Mutating a minibinder against RecX

The target was the regulatory protein RecX from Alcaligenaceae.

Target sequence: MPKWPSRSKTACATAWASRHGSAAALPKSLKTNDDGKPASGPSLKARAVGYLSRREHSRVELGRKLSRFGEEDEVRAVLDSLEKEGWLSTQRYAQSVVHRLAAKQGTLRILRELRQHGVADAQISELRSNLQATELARAREVWRKRFGQLPADAGQRAKQVRFLMSRGFGQDTIRQVLRGVDIDDLDDFD

Starting binder: MTLRELYERARRELERAGASEELLEALREAYEEVREAFPGGNEAEGIAMLEDRKNRQREYLEILRQ

In silico complex, binder last:
Amino acid sequence: MPKWPSRSKTACATAWASRHGSAAALPKSLKTNDDGKPASGPSLKARAVGYLSRREHSRVELGRKLSRFGEEDEVRAVLDSLEKEGWLSTQRYAQSVVHRLAAKQGTLRILRELRQHGVADAQISELRSNLQATELARAREVWRKRFGQLPADAGQRAKQVRFLMSRGFGQDTIRQVLRGVDIDDLDDFD
Amino acid sequence: MTLRELYERARRELERAGASEELLEALREAYEEVREAFPGGNEAEGIAMLEDRKNRQREYLEILRQ
């Protein structure tokens, strides 16, 4: 089973190109129709590589984008080929989602998005553990940027709770953010 | 090399290779995501991620030239 190097810049780019051959040798799905255009633009595989060059995709998401340009069997064949070549990886997609969203959202919303895109349960479990370990710190930073001050009354507290819940942070996390780490060590000075 | 210096060099490289505005916008979005994920700005992991995106875009452009 081919495996992308995790995040090493040199190993990732070099290993991918060497192990799978060049992208210039992609299957025949890149050819054009008789008028010099693909049937609805670039070939199915060329479209797929274009999407993947812009960001990681899950197999589910890329399949949806390609479905308007090819039949189900053709799309599946392209997706299978790109997975074998290492261009397409739902596992790397999951990591990219975490990198994009961790500073903005809580664990619950991030994991829900990953499940919707078919990330394997084993990876979900590993990512949940990692995201939960950092959730309090991430929630504090989101709170600091949006509010920056502990609530002065119940109305403000409800507003701050609703905001943090809407971002997907857990109730225990929110409770700890609104208590503040320094409040337990210091009196209500600041 | 800072993350910003890498981004600016990568952008020029891709423009010279004929990247569309859409592809260049994707590179800018990748740069912003890495910046937020690695706020130190020069961490090796962030550098590697942005360089990988540039290399994939270059490989895509090479495919289109054939």

Every structure and every statement about binding here came from computed predictions, not measurements.

The first design combined Arg53His and Glu59Asp, and predicted affinity decreased sharply. In the binder's third helix, Arg53 had rested against target Arg54 and Arg55, while Glu59 had touched target Trp87 and hydrogen-bonded to the backbone of target Ala23. The shorter replacements may have lacked the reach, though no reliable pose emerged to show this.

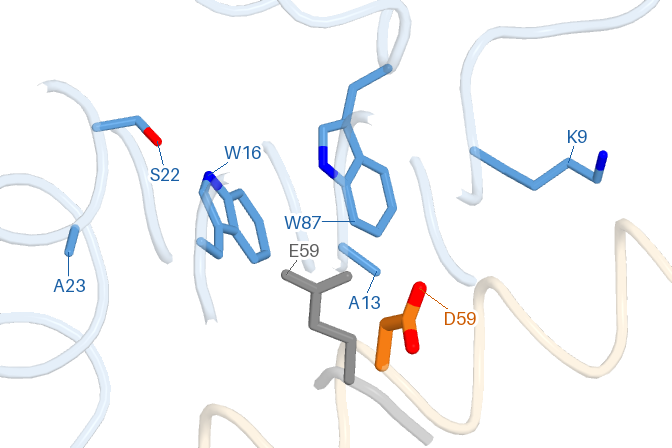
Glu59Asp near target Ser22, Ala23 and Trp87, with the old side chain gray, the new one orange and target residues blue. Here and below, any dashes link polar atoms that lie close in one sampled model; only those that persist from model to model count as bonds in the text.

Asn55Tyr with Gln57Trp was predicted to be very harmful, leaving the binder's placement uncertain. Binder Asn55 had made no steady contact, whereas Gln57 had lain against target Ser53. A bulky indole may have crowded that spot.

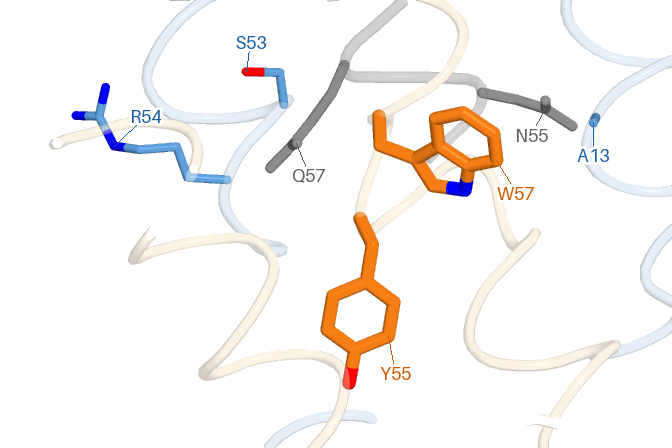
Asn55Tyr and Gln57Trp, overlaid on the earlier pose, near target Ala13, Ser53 and Arg54.

With Glu45Gln and Arg56Tyr, predicted affinity fell steeply and no dependable complex formed. Binder Glu45 had touched target Arg7, and binder Arg56 had leaned on target Trp87 while forming a salt bridge with target Glu56. Tyrosine can pack against an aromatic ring but has no positive charge to keep such a bridge.

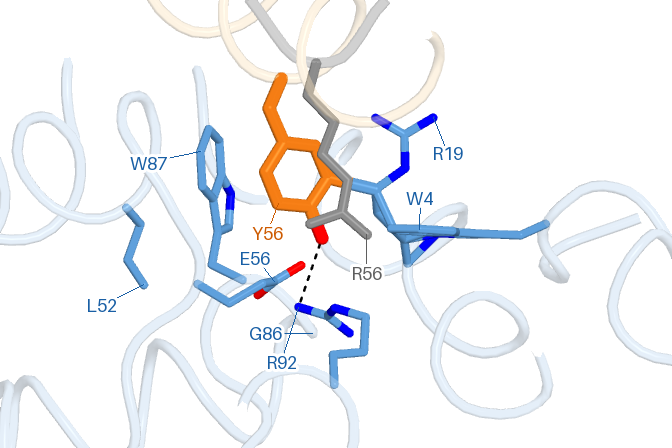
Arg56Tyr near target Glu56, Trp87 and Arg92.

Ala30Gln and Arg53Gln together were predicted to be strongly harmful. Ala30, in the binder's second helix, had no lasting target contact, so suspicion fell on the loss of Arg53 and its packing against target Arg54 and Arg55. The new pose was too uncertain to interpret.

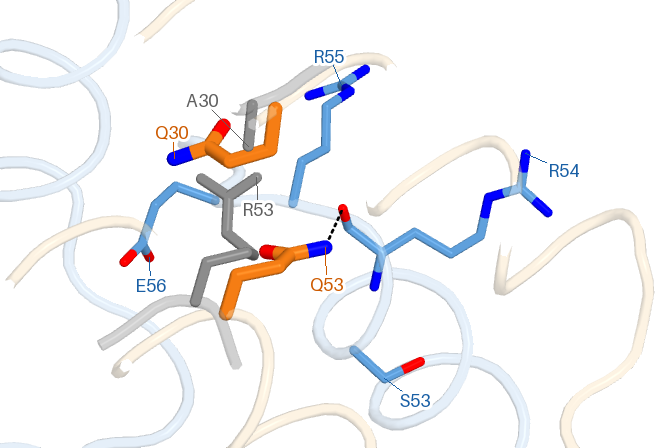
Arg53Gln and Ala30Gln, with target Ser53, Arg54, Arg55 and Glu56.

A large decrease in predicted affinity followed Gln57Glu and Tyr60Ile, and the binder found no clear position. Its Tyr60 had covered target Val49, Gly50 and Ser53. Glycine leaves a helix surface open to a flat ring, which branched isoleucine may have matched poorly. Glu57 also introduced a charge where the binder had touched target Ser53.

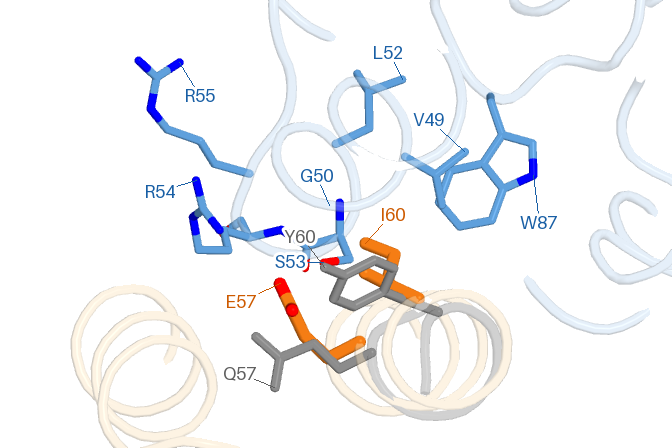
Tyr60Ile and Gln57Glu, overlaid on the earlier pose, near target Val49, Gly50 and Ser53.

Pairing Glu51Lys with Arg56Tyr was predicted to be highly harmful, with no trustworthy pose. Binder Glu51 had not steadily touched the target. Arg56Tyr had now fared badly with two different partners, suggesting that the salt bridge to target Glu56 mattered.

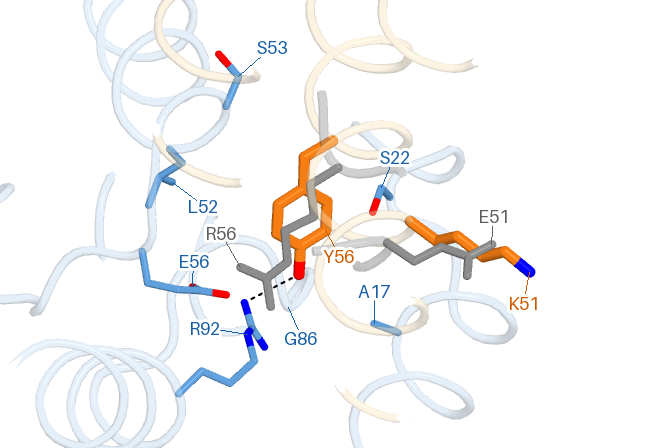
Arg56Tyr and Glu51Lys, with target Leu52, Glu56 and Arg92.

The next design carried Glu33Met and Glu59Arg, and predicted affinity increased, making it the working design. The pose shifted. In the binder's second helix, Glu33 had touched only target Arg100, whereas Met33 also reached target His99. Methionine's flexible, nonpolar chain plausibly suited the histidine ring and the arginine's hydrocarbon stem. Binder Arg59 kept the contact with target Trp87, a good partner for a cation, but lost those with target Ala23. Neither mutation could be credited alone.

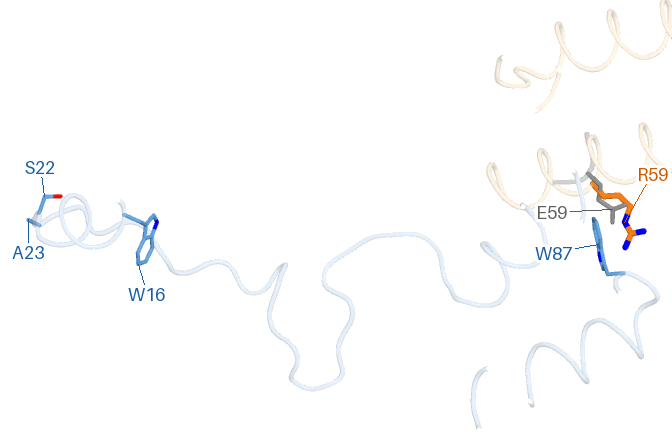
Glu59Arg near target Trp16, Ala23 and Trp87.

Predicted affinity dropped far below the working design's with Phe38Thr and Arg53Gly, and the pose became unreliable. Phe38, in a binder loop, had rested on target His99. Binder Arg53 had by then gained hydrogen bonds to the backbone of target Leu52 and Ser53 and a salt bridge with target Glu56. Glycine could supply none of these side-chain interactions and might also have loosened the helix.

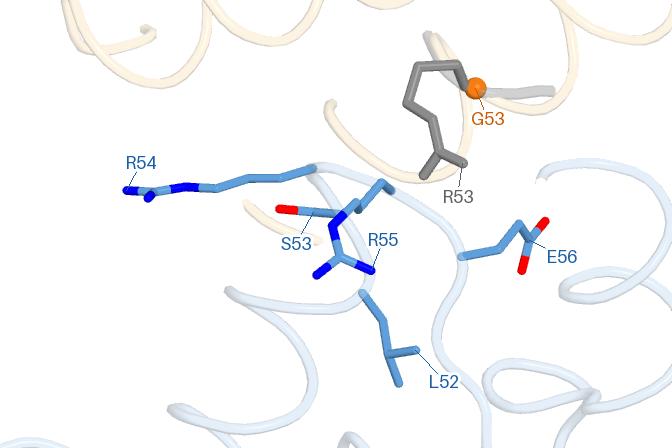
Arg53Gly, overlaid on the earlier pose, beside target Leu52 through Glu56.

Leu23Phe plus Gln57Arg was predicted to do severe harm, yielding no credible complex. Binder Leu23 had only grazed target Ser53 and Arg54, while binder Gln57 had hydrogen-bonded to the backbone of that serine. A longer, positive side chain may have disturbed this bond, although the larger Phe23 could also have interfered.

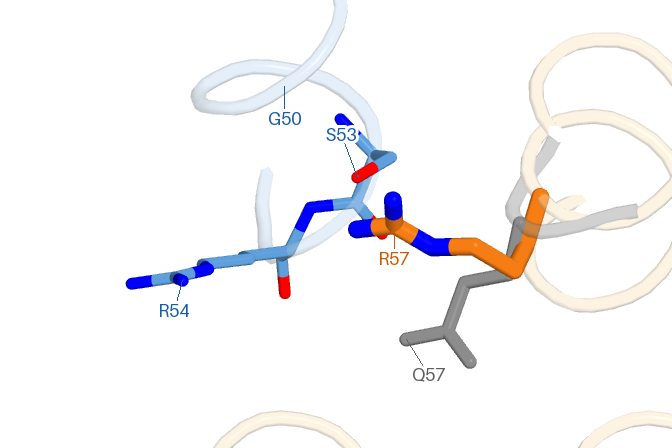
Gln57Arg, overlaid on the earlier pose, near target Gly50, Ser53 and Arg54.

Combining Asp52Tyr with Gln57Arg greatly decreased predicted affinity and left the pose unresolved. Binder Asp52 had sat near the like-charged target Glu56, so removing its charge might have helped. Any such benefit was apparently outweighed by tyrosine's bulk or by the repeated loss of Gln57.

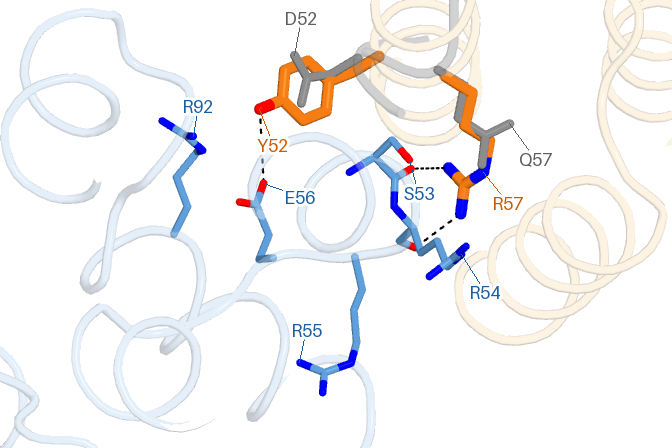
Gln57Arg and Asp52Tyr, with target Ser53, Arg54 and Glu56.

Ala30Gln with Asp52Gly was predicted to be helpful, and both mutations joined the working design. Neither new residue touched the target steadily, but Gly52 removed the negative charge near target Glu56, which may have eased repulsion. As the pose shifted, binder Leu23 settled against target Ser53 and binder Phe38 reached target Ala102 and Ala103, while binder Ala37 left target His99. Gln30's contribution was unclear, but its acceptance here pointed to Arg53Gln as the earlier problem.

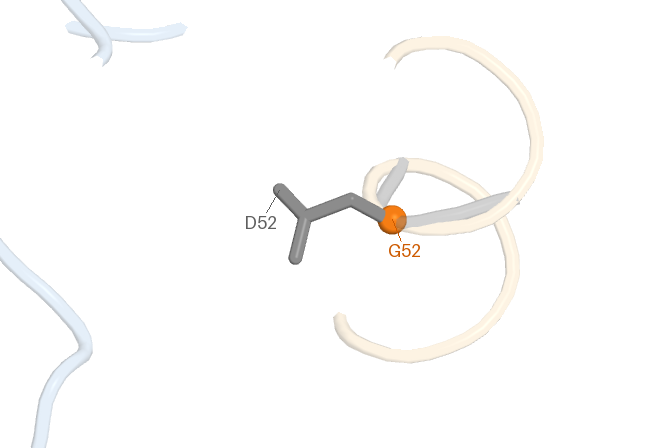
Asp52Gly, with the old binder overlaid on the new pose and no target residue close enough to draw.

For Ala26Ile and Arg56Trp, the decrease in predicted affinity was large, with no settled placement. Binder Ala26 had packed against target Arg54, perhaps leaving little room for isoleucine. Binder Arg56 had touched target Trp87 and Arg92 and paired with target Glu56. Like tyrosine, tryptophan could not preserve that salt bridge.

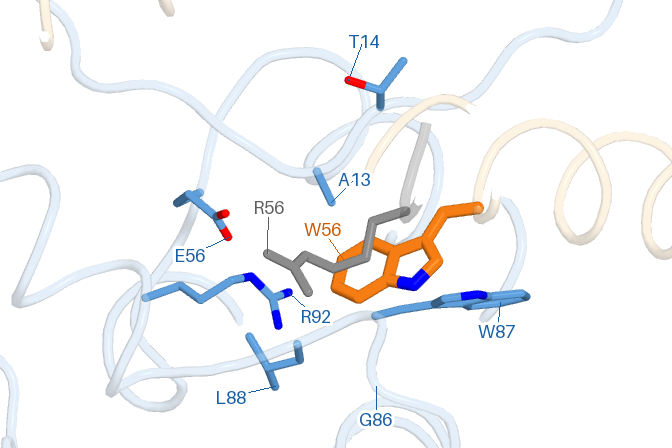
Arg56Trp near target Glu56, Trp87 and Arg92.

Met33Gln and Phe38Tyr were predicted to be harmless but offered no clear gain, so neither was kept. Binder Met33 had packed against target Ser96, His99 and Arg100. Gln33 retained the latter two contacts and hydrogen-bonded to the serine's backbone. Binder Tyr38 preserved the ring's contacts with target His99, Ala102 and Ala103 and added target Arg138. Both positions seemed to tolerate a more polar side chain of similar size.

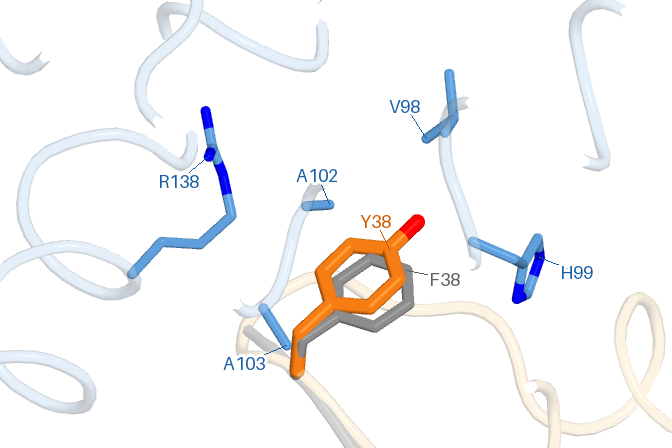
Phe38Tyr near target His99, Ala102, Ala103 and Arg138.

Predicted affinity decreased when Met33Glu and Arg59Glu restored two starting residues. Binder Glu33 kept target Arg100 but lost Ser96 and His99. Binder Glu59 still touched target Trp87 but could not donate the hydrogen bond Arg59 had made to the backbone of target Glu85. The pose moved, and binder Ile63 lost its contact with that tryptophan. This supported the earlier pair of mutations without separating their effects.

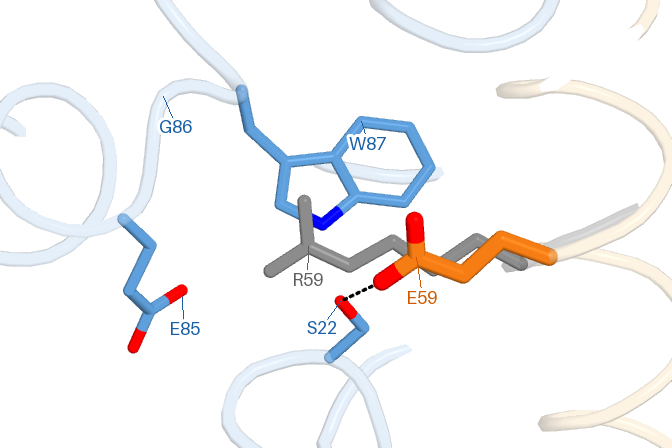
Arg59Glu near target Glu85, Gly86 and Trp87.

Arg53Trp with Tyr60Phe was predicted to be very harmful, and no convincing pose remained. Phenylalanine kept the ring with which the binder had covered target Val49, Gly50 and Ser53, losing only a hydroxyl. Tryptophan was the likelier cause, since it could not reproduce binder Arg53's combination of backbone hydrogen bonds and a salt bridge.

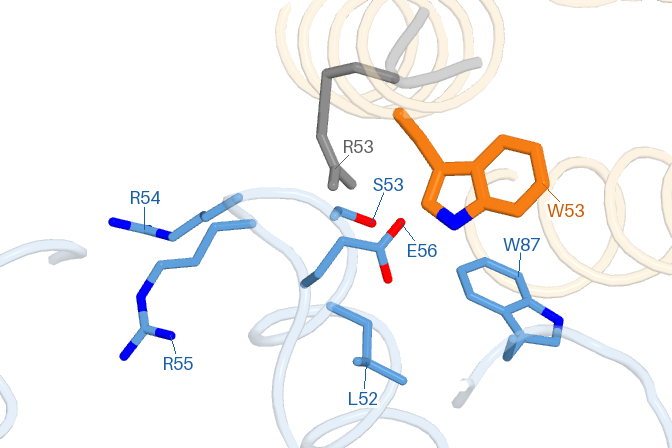
Arg53Trp near target Leu52 through Glu56 and Trp87.

The best design overall carried Ala30Gln, Glu33Met, Asp52Gly and Glu59Arg. Its modelled interface was confident, and its predicted affinity was far above that of the starting binder.

Final binder: MTLRELYERARRELERAGASEELLEALREQYEMVREAFPGGNEAEGIAMLEGRKNRQRRYLEILRQ

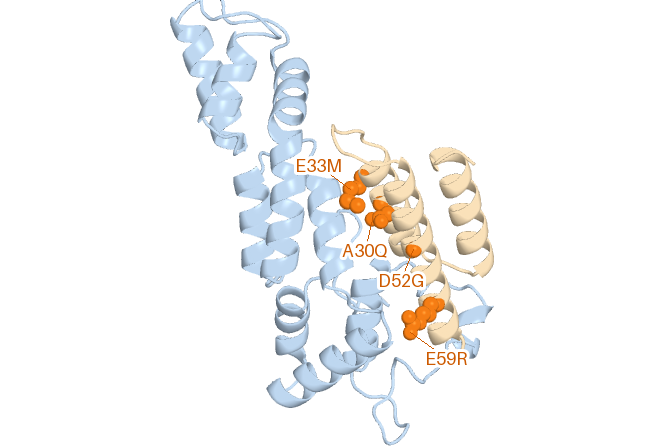
The whole final complex, with the target pale blue, the binder pale orange and side chains that differ from the start as orange spheres.

The predictions favored a binder anchored by its third helix. Arginines at binder positions 53 and 56 paired with target Glu56, Gln57 bonded to the backbone of target Ser53, and Tyr60 covered target Val49 and Gly50. Every design that changed one of these four fared far worse, though always alongside a second mutation. Binder Arg59 and Ile63 packed against target Trp87.

Around target His99, the predictions favored an uncharged methionine or glutamine at binder position 33 and an aromatic ring at 38, supported by Met49 and by hydrogen bonds from Glu45 to target Gln95 and His99. They leaned against acidic residues at binder positions 33, 52 and 59, aromatic replacements for Arg53 or Arg56, and, more tentatively, added bulk at 23, 26 and 57 beside target Ser53 and Arg54.